Q: The target is an antibiotic biosynthesis monooxygenase domain protein: MIARVWHGATKPQHADAYESMLKPELLPGLSKIAGYKGSYFLRRDLGQEVEFITMIFWESLDALKAFAGPDYELSIIPEERRQYLSKHDEKAAHYEVVSQASPLAR

The starting nanobody, numbered sequentially, is: EVQLLESGGGEVQPGGSLRLSCAASGFTVSDYYMSWYRQAPGKQREWVSTINTEGNTYYAESVKGRFTISRDNAKNTLYLQMSSLRAEDTAVYYCAKRRPGLNLPKRDNISWGQGTLVTVKP

Here is the predicted structure of the unmutated complex.
Amino acid sequence: MIARVWHGATKPQHADAYESMLKPELLPGLSKIAGYKGSYFLRRDLGQEVEFITMIFWESLDALKAFAGPDYELSIIPEERRQYLSKHDEKAAHYEVVSQASPLAR
Amino acid sequence: EVQLLESGGGEVQPGGSLRLSCAASGFTVSDYYMSWYRQAPGKQREWVSTINTEGNTYYAESVKGRFTISRDNAKNTLYLQMSSLRAEDTAVYYCAKRRPGLNLPKRDNISWGQGTLVTVKP
Repeated sequence: MIARVWHGATKPQHADAYESMLKPELLPGLSKIAGYKGSYFLRRDLGQEVEFITMIFWESLDALKAFAGPDYELSIIPEERRQYLSKHDEKAAHYEVVSQASPLAR
Repeated sequence: EVQLLESGGGEVQPGGSLRLSCAASGFTVSDYYMSWYRQAPGKQREWVSTINTEGNTYYAESVKGRFTISRDNAKNTLYLQMSSLRAEDTAVYYCAKRRPGLNLPKRDNISWGQGTLVTVKP
């Protein structure tokens, strides 16, 4: 299982709009994709900026590549969300999930 | 085959209004993110507005409050109502079919129409 991790930040006045815009696209759109295994959308208020982390889980790297193509590491942010970002990852990081301990999976 | 046919462009005075239409065929507009882009002479194509599959609308800051994106699912048609037009709104306007955004490169490409010219006289 692969975790795709991405970081971005907004100014405080844009944070709520960014958060609410992203949620419908992460949950409903992802559940229909072959190899999607779950996600977390994280927020951290830092005063002068608000940090966001997306963690998207894929059954395998091959499943992710089948959806995203060979340049799967690139972060292609739709303009409607990008306009609110003060900074963001240009490439997402990919991690092999080596262990999982859950009340979340239960 | 996917086709997008823009219409409604023309000449208008500053402060005027126009409604652009994009007739779609080969797919259902409500199943996709539908967008308007524009390209002024000698400039890069820029995003104007998007309507998502749930009907939520988004606008570039330069057009917010002046432009309204909408769709008619019965006619399979996308609209852009433009008001308070300015000289800087002069461009070829393009309709675009898009997949939902996931911060990922997409295997599906953006499908474009041929464009409709909007000229706002100085």

A: All structures and outcomes here are predictions, with no experiment behind them.

Q: What does R98Y do in the binder's CDR3?

A: Predicted affinity falls. R98 forms salt bridges with target E79 and E80, and the mutant has no reliable pose. A neutral tyrosine probably cannot replace a positive charge beside this acidic patch.

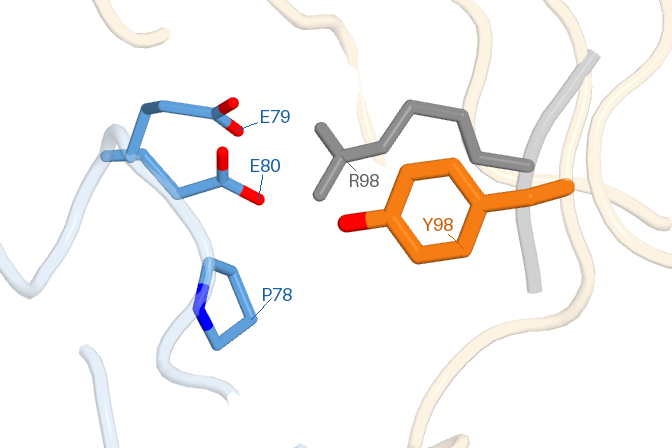
R98Y is overlaid on the earlier pose near target P78, E79 and E80, with the old side chain gray, the new one orange and target residues blue. In every panel, a dashed line is a polar contact in that particular model; a bond that most other predictions lack is treated as absent in the text.

Q: And R98F+R99V+N103Y?

A: It scores far below the incumbent, still the starting design. Besides R98's charge, it replaces R99, which touches target F67, and N103, which rests against target I77 and hydrogen-bonds to R81 and, through its backbone, R4 and I76. The new pose is uncertain, and the blame cannot be divided.

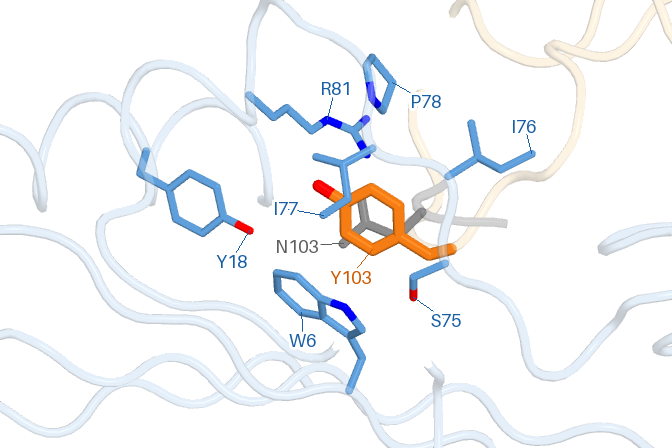
N103Y is shown with target W6, I76, I77 and R81.

Q: What about L102Q?

A: The predicted effect is strongly negative. Binder L102 lies against target E25 and L30. No dependable pose emerges, but a polar amide plausibly suits L30 less than leucine does.

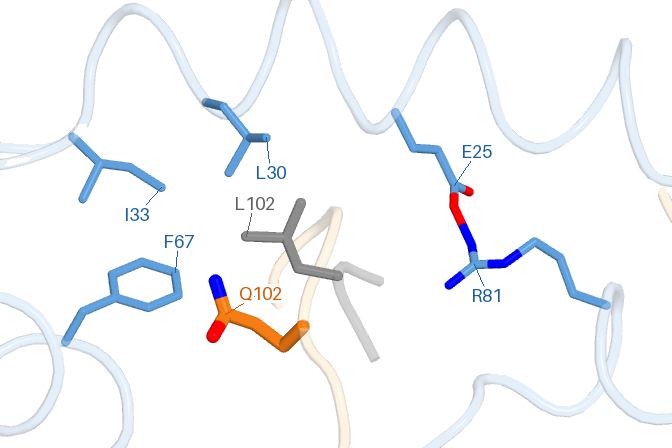
L102Q is overlaid on the earlier pose near target E25, L30 and I33.

Q: How does R98L+R99A fare?

A: Predicted affinity falls sharply, and the placement is unclear. Leucine cannot form R98's salt bridges, and alanine offers less than R99 to target F67. Either loss could matter.

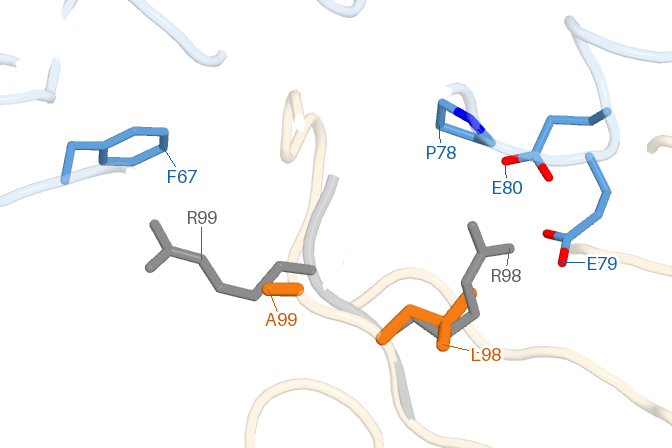
R98L+R99A is overlaid on the earlier pose near target F67, E79 and E80.

Q: And Y58D+N103L?

A: It is predicted to be highly deleterious, with no trustworthy pose. Y58, in CDR2, leans on target M21 and E80, so aspartate may bring like charges together. Leucine also lacks the amide with which binder N103 bonds to target R81.

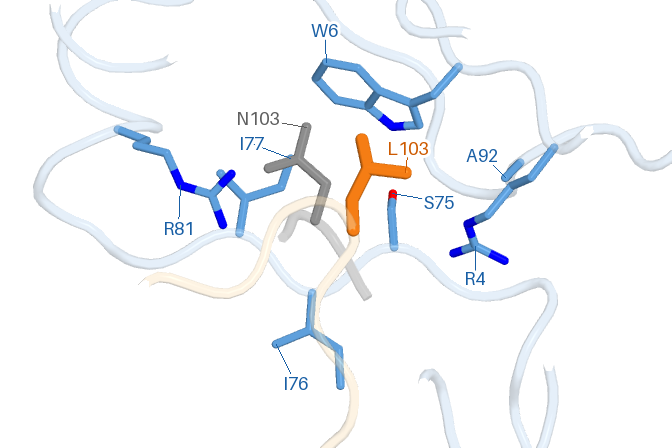
N103L is shown with target R4, I76, I77 and R81.

Q: What happens with G101L?

A: Predicted affinity rises, making this the incumbent. The glycine only grazes target E25, P78 and R81, whereas leucine reaches target F67, and binder P100 gains contact with target P78. Extra nonpolar burial is the likely benefit.

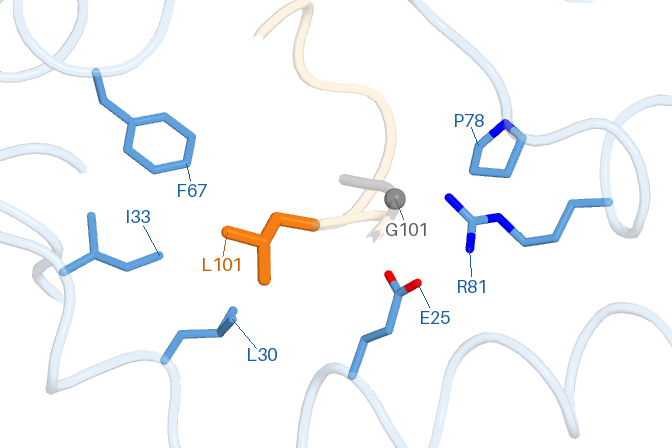
G101L is shown with target E25, F67, P78 and R81.

Q: How about Y58F+P100F?

A: It scores above the incumbent and replaces it. F58 keeps target M21 and trades E80 for A17 and Y84. Binder position 100 leaves target P78 for E25, L30, I33 and F67, a largely hydrophobic surface that should suit phenylalanine. Elsewhere, binder Y37 switches its hydrogen bond from target E79 to E80, which loses its bond to binder T50. Neither mutation can take sole credit.

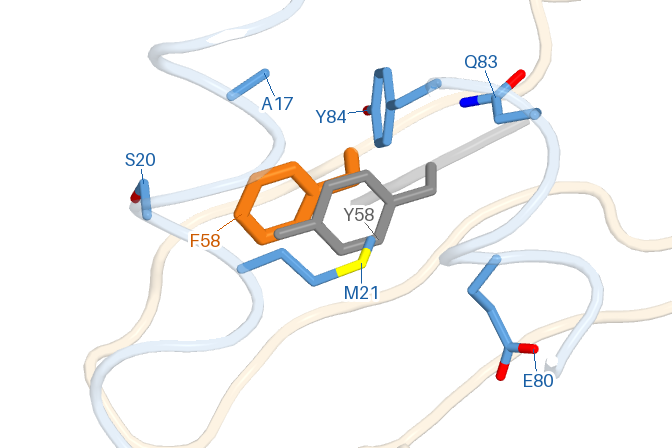
Y58F is shown with target A17, M21, E80 and Y84.

Q: What does Y59W+L101Y do?

A: The predicted effect is positive, and both mutations carry forward. Binder position 59 keeps its backbone hydrogen bond to target Q83. In the incumbent, L101 has come to lie by target M21, L22, P78 and E80. Y101 instead covers target L30, I33 and F67, while binder F100 moves to target P78 and E80. This near exchange of places may help, though W59 could also contribute.

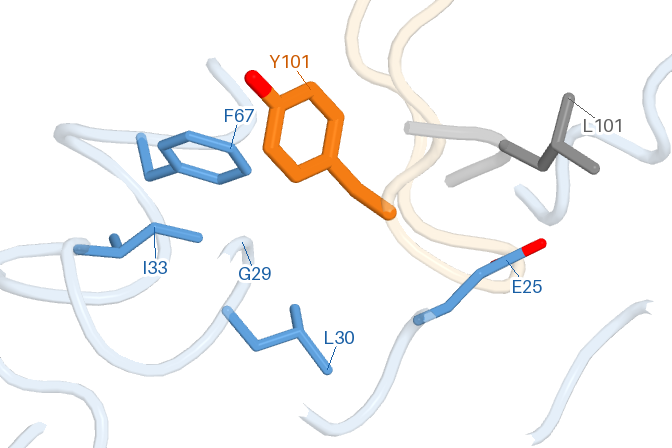
L101Y is shown near target L30, I33 and F67, with the old binder overlaid on the new pose.

Q: And R99H+F100W+L102E?

A: Predicted affinity falls steeply, and the pose shifts. Binder position 99 has little contact before or after, and W100 keeps only target P78. L102, by now nestled among target E25, L26, L30, T54 and I56, gives way to a glutamate that salt-bridges target R81. That probably repays little of the lost burial.

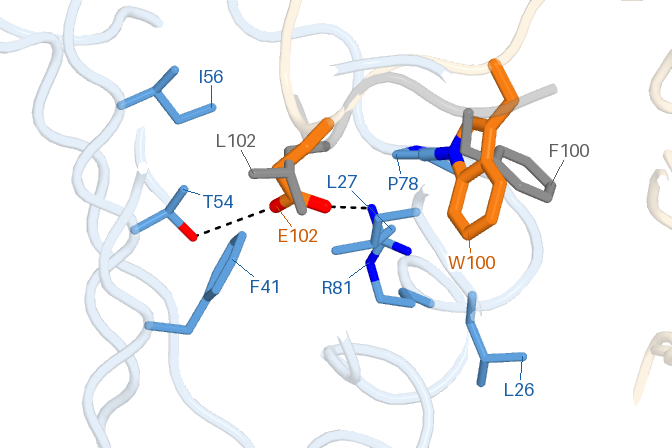
L102E and F100W are shown with target L26, I56, P78 and R81.

Q: What about Y33M+T53S+L102W?

A: It scores far below the incumbent. Y33, in CDR1, touches target M21, P24 and E25 and bonds to the M21 backbone, while methionine keeps only E25. Binder S53 gains hydrogen bonds to target E25, and W102 reaches target F41 but gives up E25 and L30. The losses may outweigh the gains, but the contacts single out no cause.

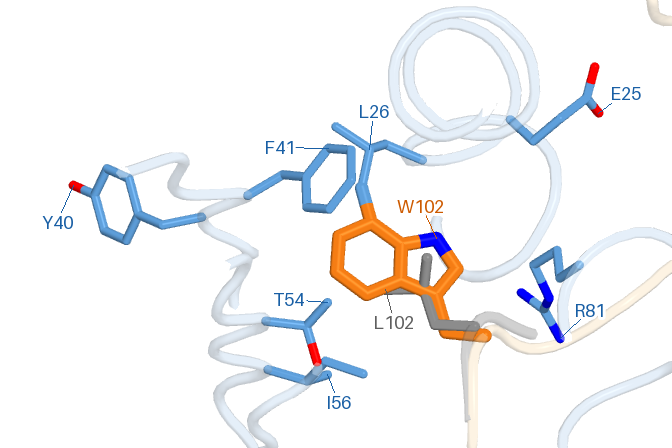
L102W is shown with target L26, F41, T54 and I56.

Q: How does Y33A+Y101L fare?

A: It is predicted to be deleterious. A33 merely brushes target E25. L101 leaves target L30, I33 and F67 for M21, E25 and E80, with backbone bonds to E25 and R81, while binder F100 loses target E25 and E80. Reduced aromatic packing may be the cost.

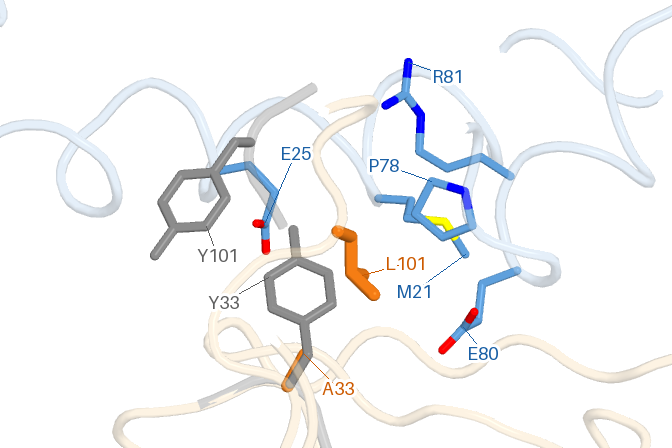
Y101L and Y33A are shown near target M21, E25 and E80, with the old binder overlaid on the new pose.

Q: And L104F?

A: It is predicted to be neutral, so the incumbent stays. Phenylalanine keeps leucine's contacts with target R4, I56, W58 and F67 and adds L64. Losses nearby, including binder N103's backbone bond to target R4, may cancel that gain.

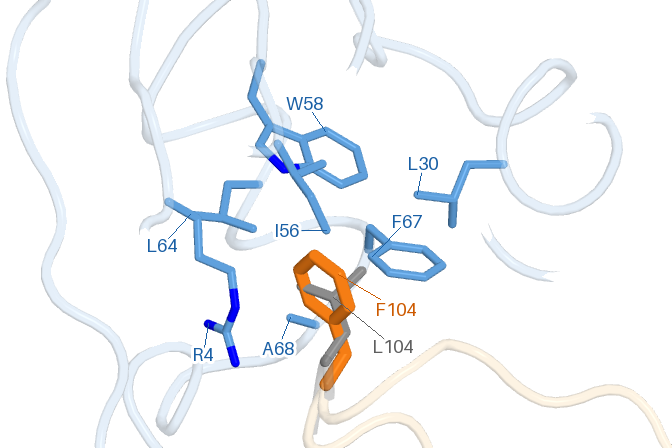
L104F is shown with target R4, I56, W58, L64 and F67.

Q: What does R98H do?

A: The predicted effect is strongly negative. The salt bridge to target E80 disappears, and histidine hardly reaches that residue. As with the other replacements here, arginine's length and charge seem to be what is missing.

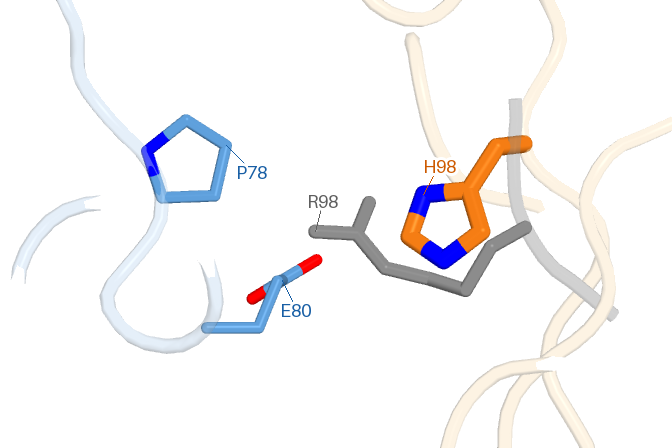
R98H is shown with target P78 and E80.

Q: How about Y101R+L102I?

A: Predicted affinity falls a long way. R101 abandons target L30, I33 and F67, a patch unlikely to welcome a charge. I102 still finds hydrophobic partners but loses L102's backbone bonds to target E25 and R81, perhaps because the loop rearranges.

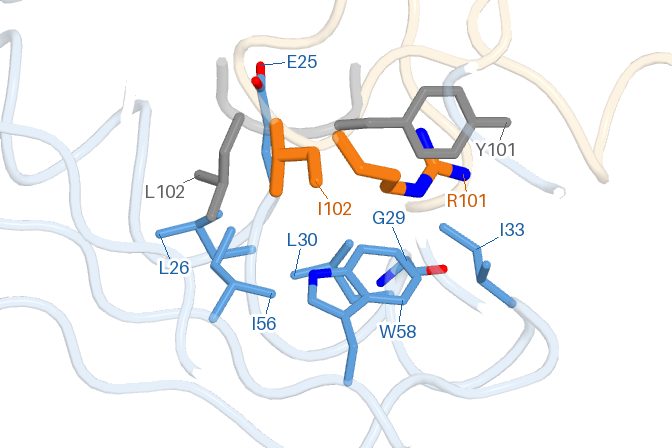
L102I and Y101R are shown with target E25, L30, I33, I56 and W58.

Q: And Y33A+Y101L+L104F?

A: It is predicted to be beneficial and becomes the incumbent. A33 again makes little contact, and L101 lies against target M21, E25, P78 and E80, with backbone bonds to E25 and R81. F104 adds target L64 and A68 to leucine's contacts, while binder S35 and Y37 close against target E80.

Against the same incumbent, Y33A+Y101L scores lower and L104F ties, so the gain depends on the combination. The smaller side chains may let the binder settle around F104.

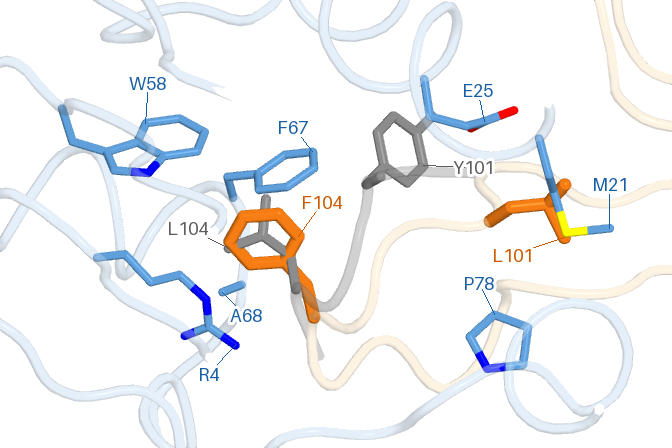
L104F and Y101L are shown with target M21, E25, W58, F67 and A68.

Q: What happens with N52Y?

A: It scores far below the incumbent. N52, in CDR2, hydrogen-bonds to the backbone of target S20. Tyrosine instead touches target M21, P24 and E25 and bonds to E25, but binder S35 and Y37 lose their bonds to target E80. The larger ring may nudge that face out of alignment.

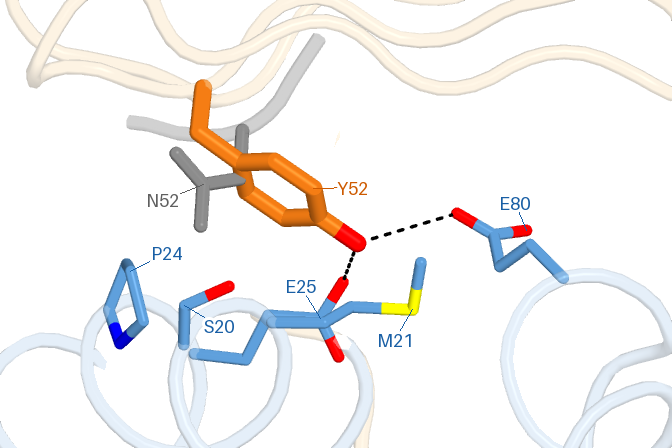
N52Y is shown with target S20, M21, P24, E25 and E80.

Q: Which design is best overall?

A: The one carrying Y33A+Y58F+Y59W+P100F+G101L+L104F, with a confidently modelled interface and predicted affinity far above the start: EVQLLESGGGEVQPGGSLRLSCAASGFTVSDYAMSWYRQAPGKQREWVSTINTEGNTFWAESVKGRFTISRDNAKNTLYLQMSSLRAEDTAVYYCAKRRFLLNFPKRDNISWGQGTLVTVKP

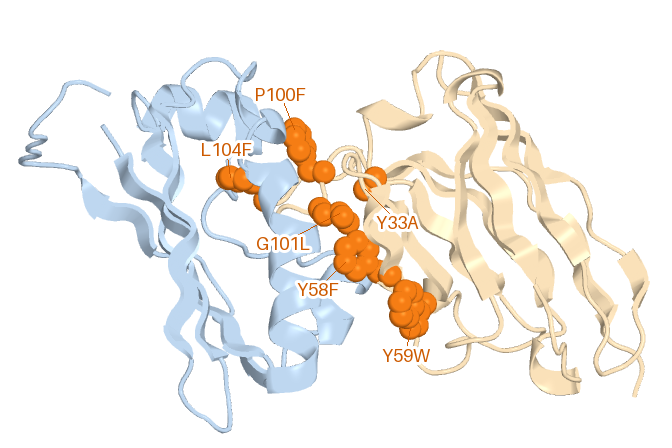
The final complex has the target in pale blue and the binder in pale orange, with side chains that differ from the start as orange spheres.

Q: What does this target want from a binder?

A: The predictions favor a hydrophobic CDR3 held by polar anchors. Binder F100 covers target I33 and F67, L101 meets target M21 and P78, L102 meets target L26 and L30, and F104 sits among target I56, W58, L64 and F67. In CDR2, F58 rests on target A17, M21 and Y84.

For anchors, they favor arginine at binder position 98 facing target E80, supported by binder S35 and Y37. They also favor asparagine at 52 and probably at 103, although N103 changes only alongside other mutations.

They argue against replacing R98, putting a bulky ring at 52 or making 102 polar. Even mutants with isoleucine or tryptophan at 102 fare badly, though these carry other changes. Combinations deserve their own assessment, since mutations predicted to be neutral or deleterious apart can be beneficial together.